# Side-chain substitutions in a minibinder against a Bacillus AsnC/Lrp protein

The starting design was an 80-residue minibinder modelled with its β-sheet lying against a largely helical surface of the target, a Bacillus protein containing the ligand-binding domain of the AsnC/Lrp transcription regulators. All structures and binding effects described here were predicted by computation, and none is an experimental result.

Target sequence: MKNTVIQTKSAHMIGTENSVKETTTNSLQAILEIKVKEGQYQEFMGCILLETNIEFCYRVTGKTDFIAKIIIADLKELEEFVDNYSSVAQIVSNLIIFKTNTNFDLAEN

Starting design: SREEIKEQAVEAAKEEYPDEVDWDKIEVVQVYLIPKKNGKYWVFIYLSDNEEAAKGLGKVTVDGKEYFYIKLSNFKPKNQ

Predicted structure:
Amino acid sequence: MKNTVIQTKSAHMIGTENSVKETTTNSLQAILEIKVKEGQYQEFMGCILLETNIEFCYRVTGKTDFIAKIIIADLKELEEFVDNYSSVAQIVSNLIIFKTNTNFDLAEN
Amino acid sequence: SREEIKEQAVEAAKEEYPDEVDWDKIEVVQVYLIPKKNGKYWVFIYLSDNEEAAKGLGKVTVDGKEYFYIKLSNFKPKNQ
Repeated sequence: MKNTVIQTKSAHMIGTENSVKETTTNSLQAILEIKVKEGQYQEFMGCILLETNIEFCYRVTGKTDFIAKIIIADLKELEEFVDNYSSVAQIVSNLIIFKTNTNFDLAEN
Repeated sequence: SREEIKEQAVEAAKEEYPDEVDWDKIEVVQVYLIPKKNGKYWVFIYLSDNEEAAKGLGKVTVDGKEYFYIKLSNFKPKNQ
């Protein structure tokens, strides 16, 4: 029943304070559209800042409150993450298929 | 109450990390809770940046200030 301690890299070791790197080559990535429930902003913020699998989380304008990127081992882990946060936020996940600098050949005629 | 749950979570953290944290010297800055099924909680504990009082814990920087932290994944409070 030992809990899991997730360590975040120290900023002084890597030259930036918020750099979190993917550690597996078989992981999946998703963009999260996050709408925080009324009165839950402090709880959401305090928790999301300690999630080591969140590459970034930005407060944005528009329909959603935050846009984040998560790195997960599989779809089950993504579903568990969304479910675990459901008491404080409505999260819509969008699985990343590919980065736009791939699957395109500028030299093609 | 949420305050009672937070107090119990800190006590659980003291039991889990007796050697990593000098609990007489460290300040618990904040505790955040996310309720889960079956009365369990994800617990996120922020600790003061006291290098003499904490060893082997992860750190986070928030608004230019550093904190040690502890996460408890499946904390079950008593009779709440």

On the binder's first strand, Tyr32 lay across target Gln42, Glu43 and Gly46, Ile34 met Cys47, Tyr85 and Val88, and Pro35 rested on Ser87. On the second, Trp42 contacted target Asn84 and Tyr85. Binder Phe44, Tyr46, Val60, Tyr69 and Lys71 gathered around target Leu50. Each candidate was compared with the reference, the best design so far, which was initially the starting design.

## 1. I34A

The predicted effect of I34A was strongly negative. Binder Ile34 had reached target Cys47, Tyr85 and Val88, but alanine yielded no reliable complex. A methyl group was probably too small to cover this hydrophobic patch.

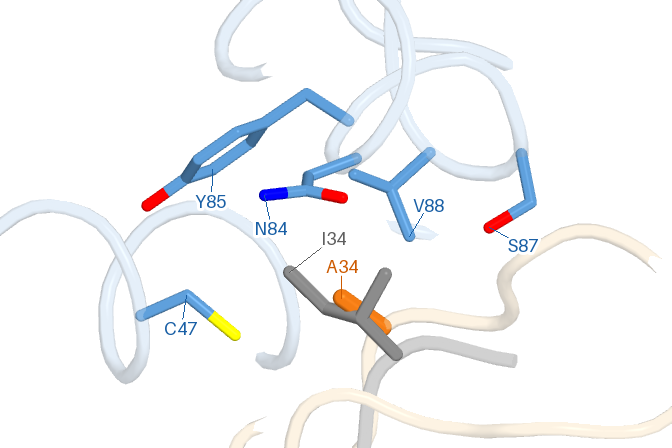
I34A beside target Cys47, Tyr85 and Val88, with the old side chain gray, the new one orange and target residues blue. Dashes in these pictures mark polar contacts in a single prediction; a bond that most other predictions lack is treated as absent in the text.

## 2. S73K

S73K raised computed binding and was carried forward. The binder's loop serine had grazed target Asn3 and Thr4, whereas lysine found no consistent partner and the binder moved on the target. These contacts did not explain the result.

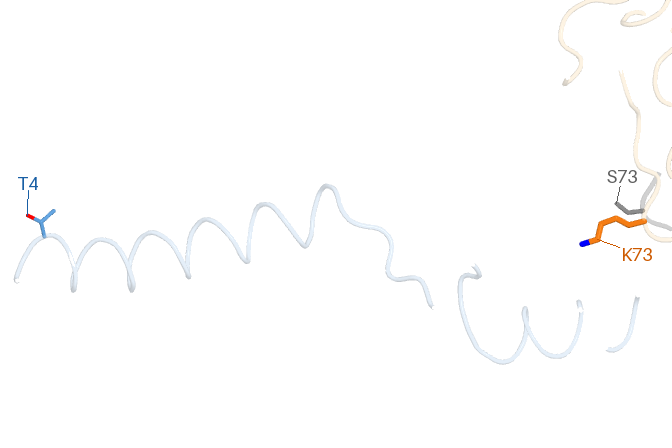
S73K with target Thr4.

## 3. R2A, I34V and K71R

Together, R2A, I34V and K71R were heavily disfavored by the calculation, and no dependable pose emerged. Binder Arg2 had formed a salt bridge with target Glu43, Ile34 had covered the hydrophobic patch, and Lys71 had hydrogen-bonded to the target Leu50 backbone. Lost charge pairing and reduced packing may both have contributed.

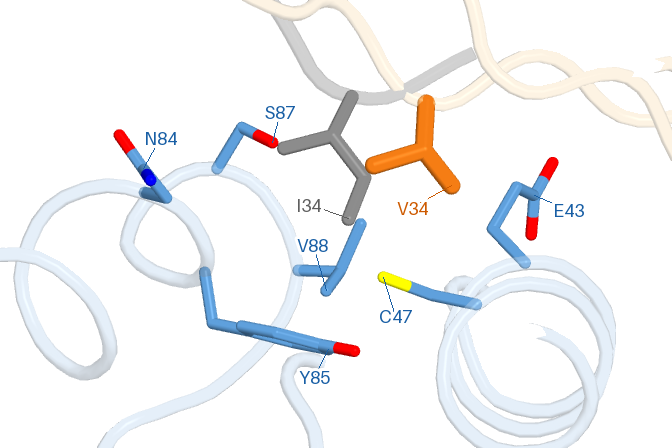
I34V with target Cys47, Tyr85 and Val88.

## 4. F44A, G58D and K71F

The candidate carrying F44A, G58D and K71F was expected to enhance affinity and became the reference. Binder Phe44 had contacted target Cys47 and Leu50; in the shifted pose, Ala44 kept only Cys47. On the fourth strand, Phe71 exchanged lysine's hydrogen bond for packing against both residues, while the binder's loop residue Asp58 brushed target Ile14. Shrinking position 44 may have made room for the ring at 71, although no substitution was tested alone.

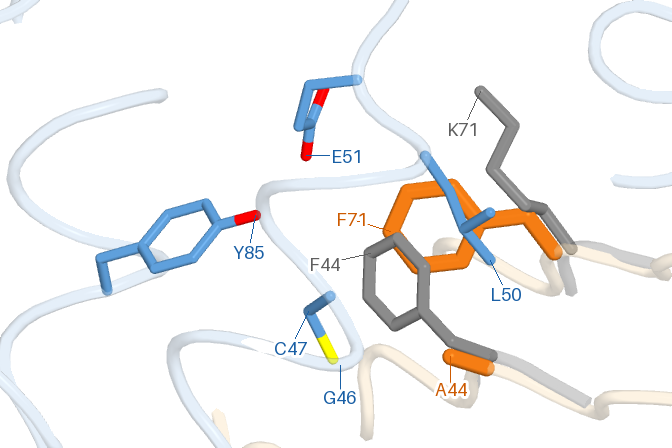
F44A and K71F near target Cys47 and Leu50, with the old binder superimposed on the new pose.

## 5. Y32E, F71W and N74Y

With Y32E, F71W and N74Y, computed binding fell sharply, and the binder could not be placed reliably. Its Tyr32 had hydrogen-bonded to target Gln42 and covered Glu43 and Gly46, while its Asn74 had lacked a stable partner. Glutamate might have been repelled by target Glu43, and tryptophan might have crowded the space Phe71 had occupied.

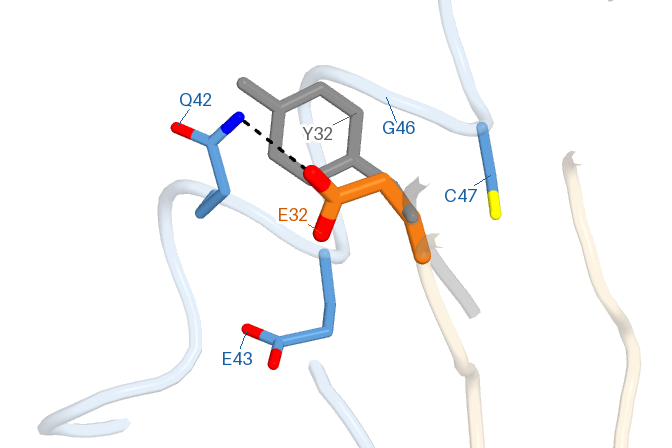
Y32E with target Gln42, Glu43 and Gly46.

## 6. K76L

K76L left predicted affinity essentially unchanged and was not retained. Although the pose moved, neither side chain at this binder loop position engaged the target consistently.

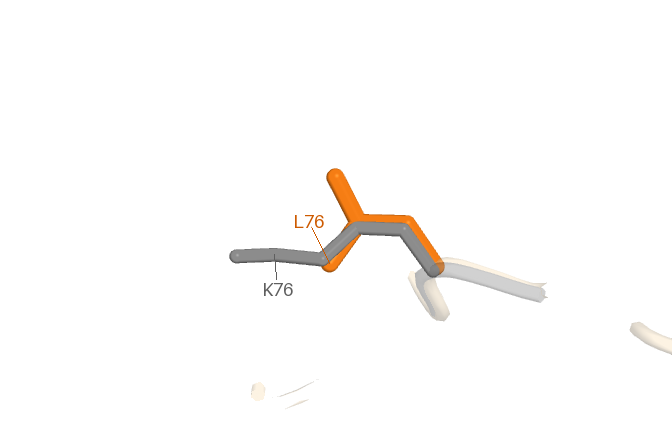
K76L, with the old binder superimposed on the new pose and no target residue near enough to draw.

## 7. Y32L, L33N and I34V

The combination of Y32L, L33N and I34V was expected to reduce affinity. In an altered pose, binder Leu32 still touched target Gln42 but lost tyrosine's hydrogen bond and its contacts with Glu43 and Gly46. Binder Val34 traded target Tyr85 for Glu43, and position 33 remained marginal. The smaller side chains apparently covered the surface less well, despite a new contact between binder Trp42 and target Phe81.

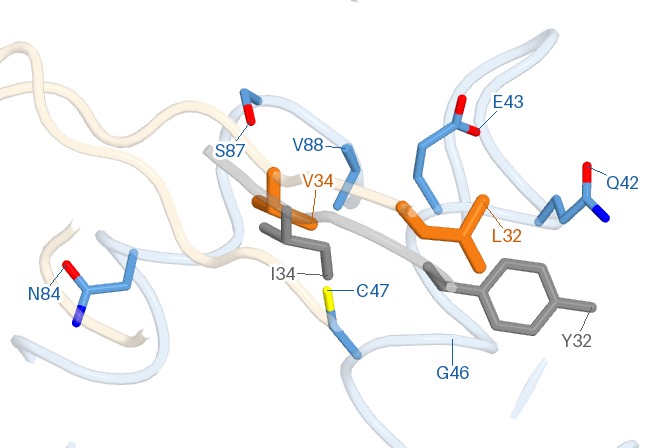
I34V and Y32L with target Gln42, Glu43, Cys47 and Val88.

## 8. K37N, A44M and F75A

K37N, A44M and F75A had a large negative predicted effect, leaving no trustworthy complex. Binder Ala44 had sat against target Cys47, whereas Lys37 had only skimmed target Asp83 and Phe75 had made no lasting contact. Crowding between methionine and binder Phe71 was one plausible cause, but the loop changes could not be excluded.

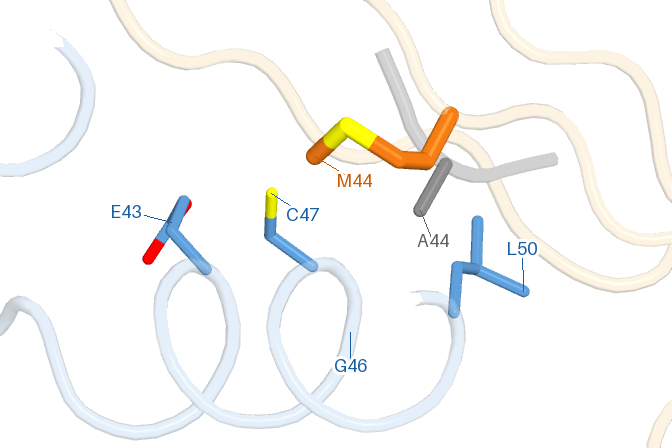
A44M with target Gly46, Cys47 and Leu50.

## 9. L33I, K36R and Y69F

After L33I, K36R and Y69F, computed binding dropped steeply and the pose became uncertain. Binder Leu33 and Lys36 had lightly touched target Glu43 and Asn84, respectively, and Tyr69 had leaned on target Leu50. The contacts offered no clear reason why such conservative substitutions fared so poorly.

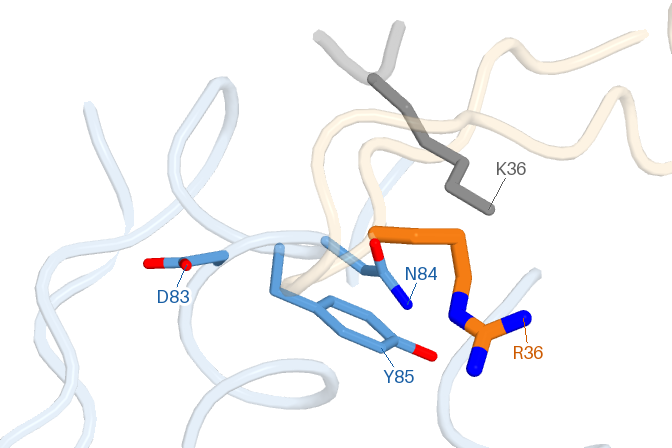
K36R near target Asp83, Asn84 and Tyr85, with the candidate overlaid on the earlier pose.

## 10. L33K, Y46V and N74Q

L33K, Y46V and N74Q were strongly disfavored by the calculation, which found no convincing arrangement. Of the replaced binder residues, only Tyr46 had made substantial contact, covering target Gly46 and Leu50 and hydrogen-bonding to the Gly46 backbone. Valine lacks both the reach and the hydroxyl, making Y46V the likeliest, though unproven, cause.

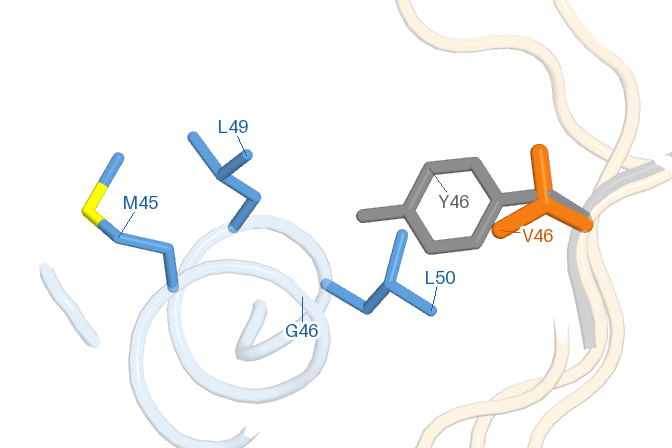
Y46V near target Gly46 and Leu50, with the candidate overlaid on the earlier pose.

## 11. W42L

W42L had a strongly positive predicted effect and entered the reference. Binder Trp42 had contacted target Glu51, Asn84 and Tyr85; leucine kept the latter two as the binder repositioned. The smaller hydrophobic side chain may have let the sheet settle more snugly against the target.

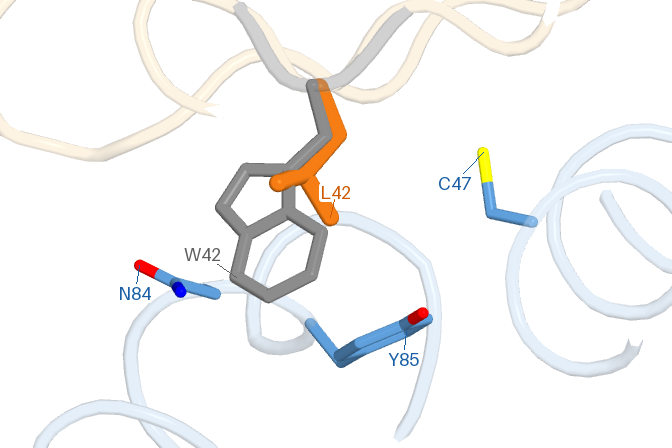
W42L near target Cys47, Asn84 and Tyr85, with the old binder superimposed on the new pose.

## 12. K37S

K37S made little difference to computed binding, so lysine was kept. The salt bridge that binder Lys37 now formed with target Asp83 gave way to a serine hydrogen bond, suggesting that either polar interaction suited this loop.

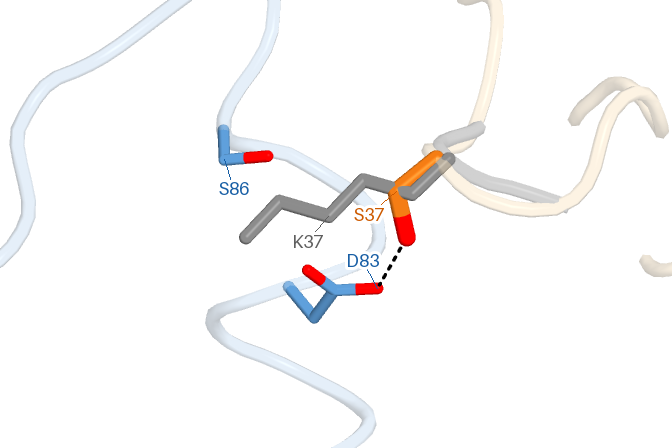
K37S with target Asp83 and Ser86.

## 13. F71M

F71M was roughly neutral in the calculation and was not adopted. Like phenylalanine, methionine contacted target Cys47, Leu50 and Glu51, so hydrophobic bulk seemed sufficient without a ring. Nearby, binder Lys36 gained a hydrogen bond to target Asn84, Leu42 switched from target Asn84 to Cys47, and Pro35 lost its packing against target Ser87.

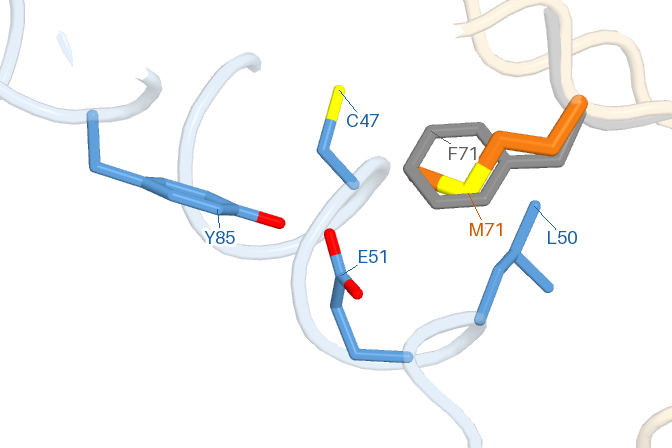
F71M with target Cys47, Leu50 and Glu51.

## 14. I34N, A44Q and Y46L

I34N, A44Q and Y46L were expected to reduce affinity greatly, and gave no credible pose. Polar amides replaced two nonpolar binder side chains that had touched target Cys47, and leucine could not reproduce tyrosine's hydrogen bond to the target Gly46 backbone. Any of the three could have contributed.

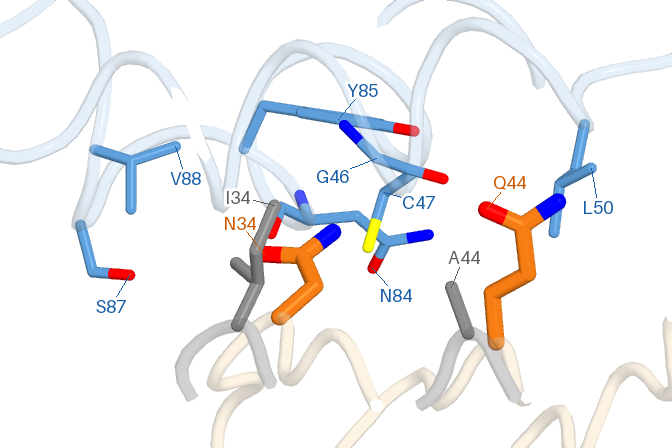
I34N and A44Q near target Cys47, Tyr85 and Val88, with the candidate overlaid on the earlier pose.

## 15. R2Q, K37R and E66D

With R2Q, K37R and E66D, predicted affinity held about level and the reference stood. Binder Arg37 preserved the salt bridge to target Asp83 and added packing against it. Binder Arg2 had by now only a glancing contact with target Glu43 to lose, and position 66 engaged the target in neither form.

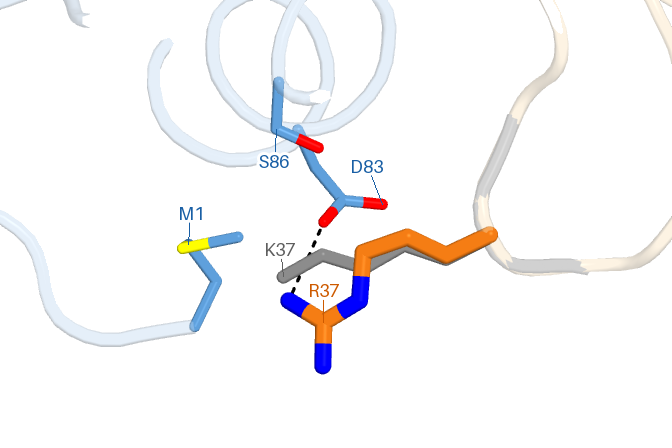
K37R with target Met1, Asp83 and Ser86.

## 16. Y32M, I34L and P35K

Y32M, I34L and P35K lowered computed binding considerably. Binder Met32 and Leu34 both lost target Glu43. Binder Lys35 retained the backbone hydrogen bond to target Ser87 but not proline's packing, while Lys37 gained packing against target Asp83. Side-chain shape along this strand may therefore have mattered, beyond hydrophobicity alone.

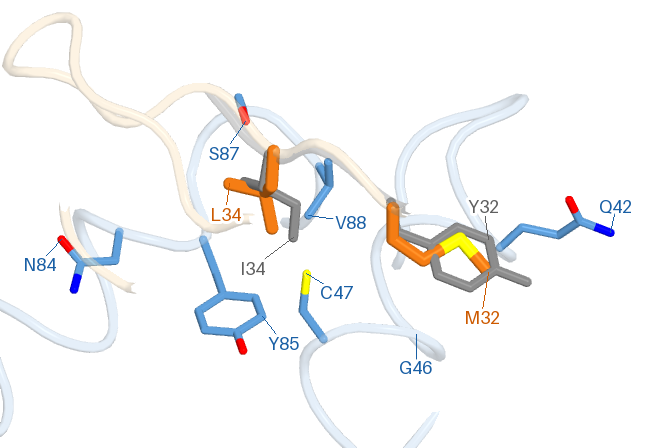
I34L and Y32M with target Gln42, Gly46, Cys47, Tyr85 and Val88.

## 17. K25E, A44G and D58K

K25E, A44G and D58K produced no appreciable predicted change and were not kept. Binder Gly44 only brushed target Cys47 and Leu50, where alanine had rested against Cys47. Binder Lys58 grazed target Thr52, and position 25 remained without a partner. Alanine's contact thus appeared dispensable, unless the other substitutions compensated.

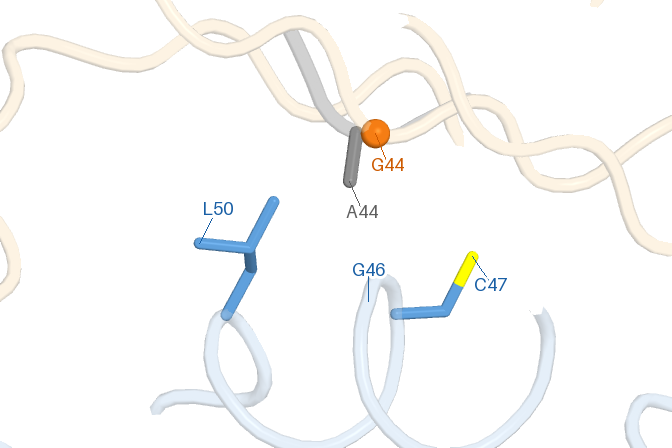
A44G with target Gly46, Cys47 and Leu50.

## The final design and the target's preferences

Candidate 11 was the best overall. It carried W42L, F44A, G58D, K71F and S73K, and its computed binding far exceeded that of the starting design.

Final design: SREEIKEQAVEAAKEEYPDEVDWDKIEVVQVYLIPKKNGKYLVAIYLSDNEEAAKGLDKVTVDGKEYFYIFLKNFKPKNQ

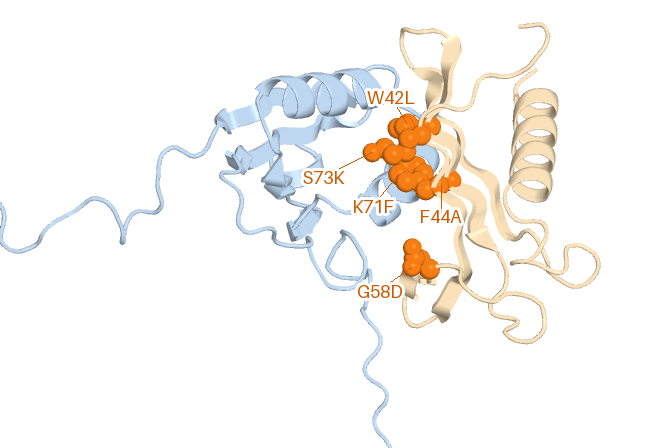
The final complex, with the target pale blue, the binder pale orange and side chains that differ from the start as orange spheres.

The predictions favored a sheet presenting closely fitted nonpolar side chains to target Cys47, Leu50, Tyr85 and Val88. Single substitutions gave the clearest evidence: at binder position 34 isoleucine was strongly preferred to alanine, at 42 leucine was strongly preferred to tryptophan, and at 71 phenylalanine and methionine served about equally. Combined substitutions suggested keeping tyrosines at 32 and 46, where flat rings could lie over target Gly46, and a small residue at 44 alongside Phe71.

The confidently modelled final interface also placed binder Pro35 against target Ser87, Val60 and Tyr69 against target Leu50, and Val62 against target Leu49. Binder Lys37 and Lys73 formed salt bridges with target Asp83 and Glu51, respectively, although position 37 also accepted serine or arginine.

The calculations disfavored candidates that shortened or reshaped binder Ile34, replaced Tyr32 or Tyr46, enlarged Ala44 beside Phe71, or put polar amides on the hydrophobic patch. Apart from I34A, these warnings rested on combined changes and could not be assigned to any one substitution.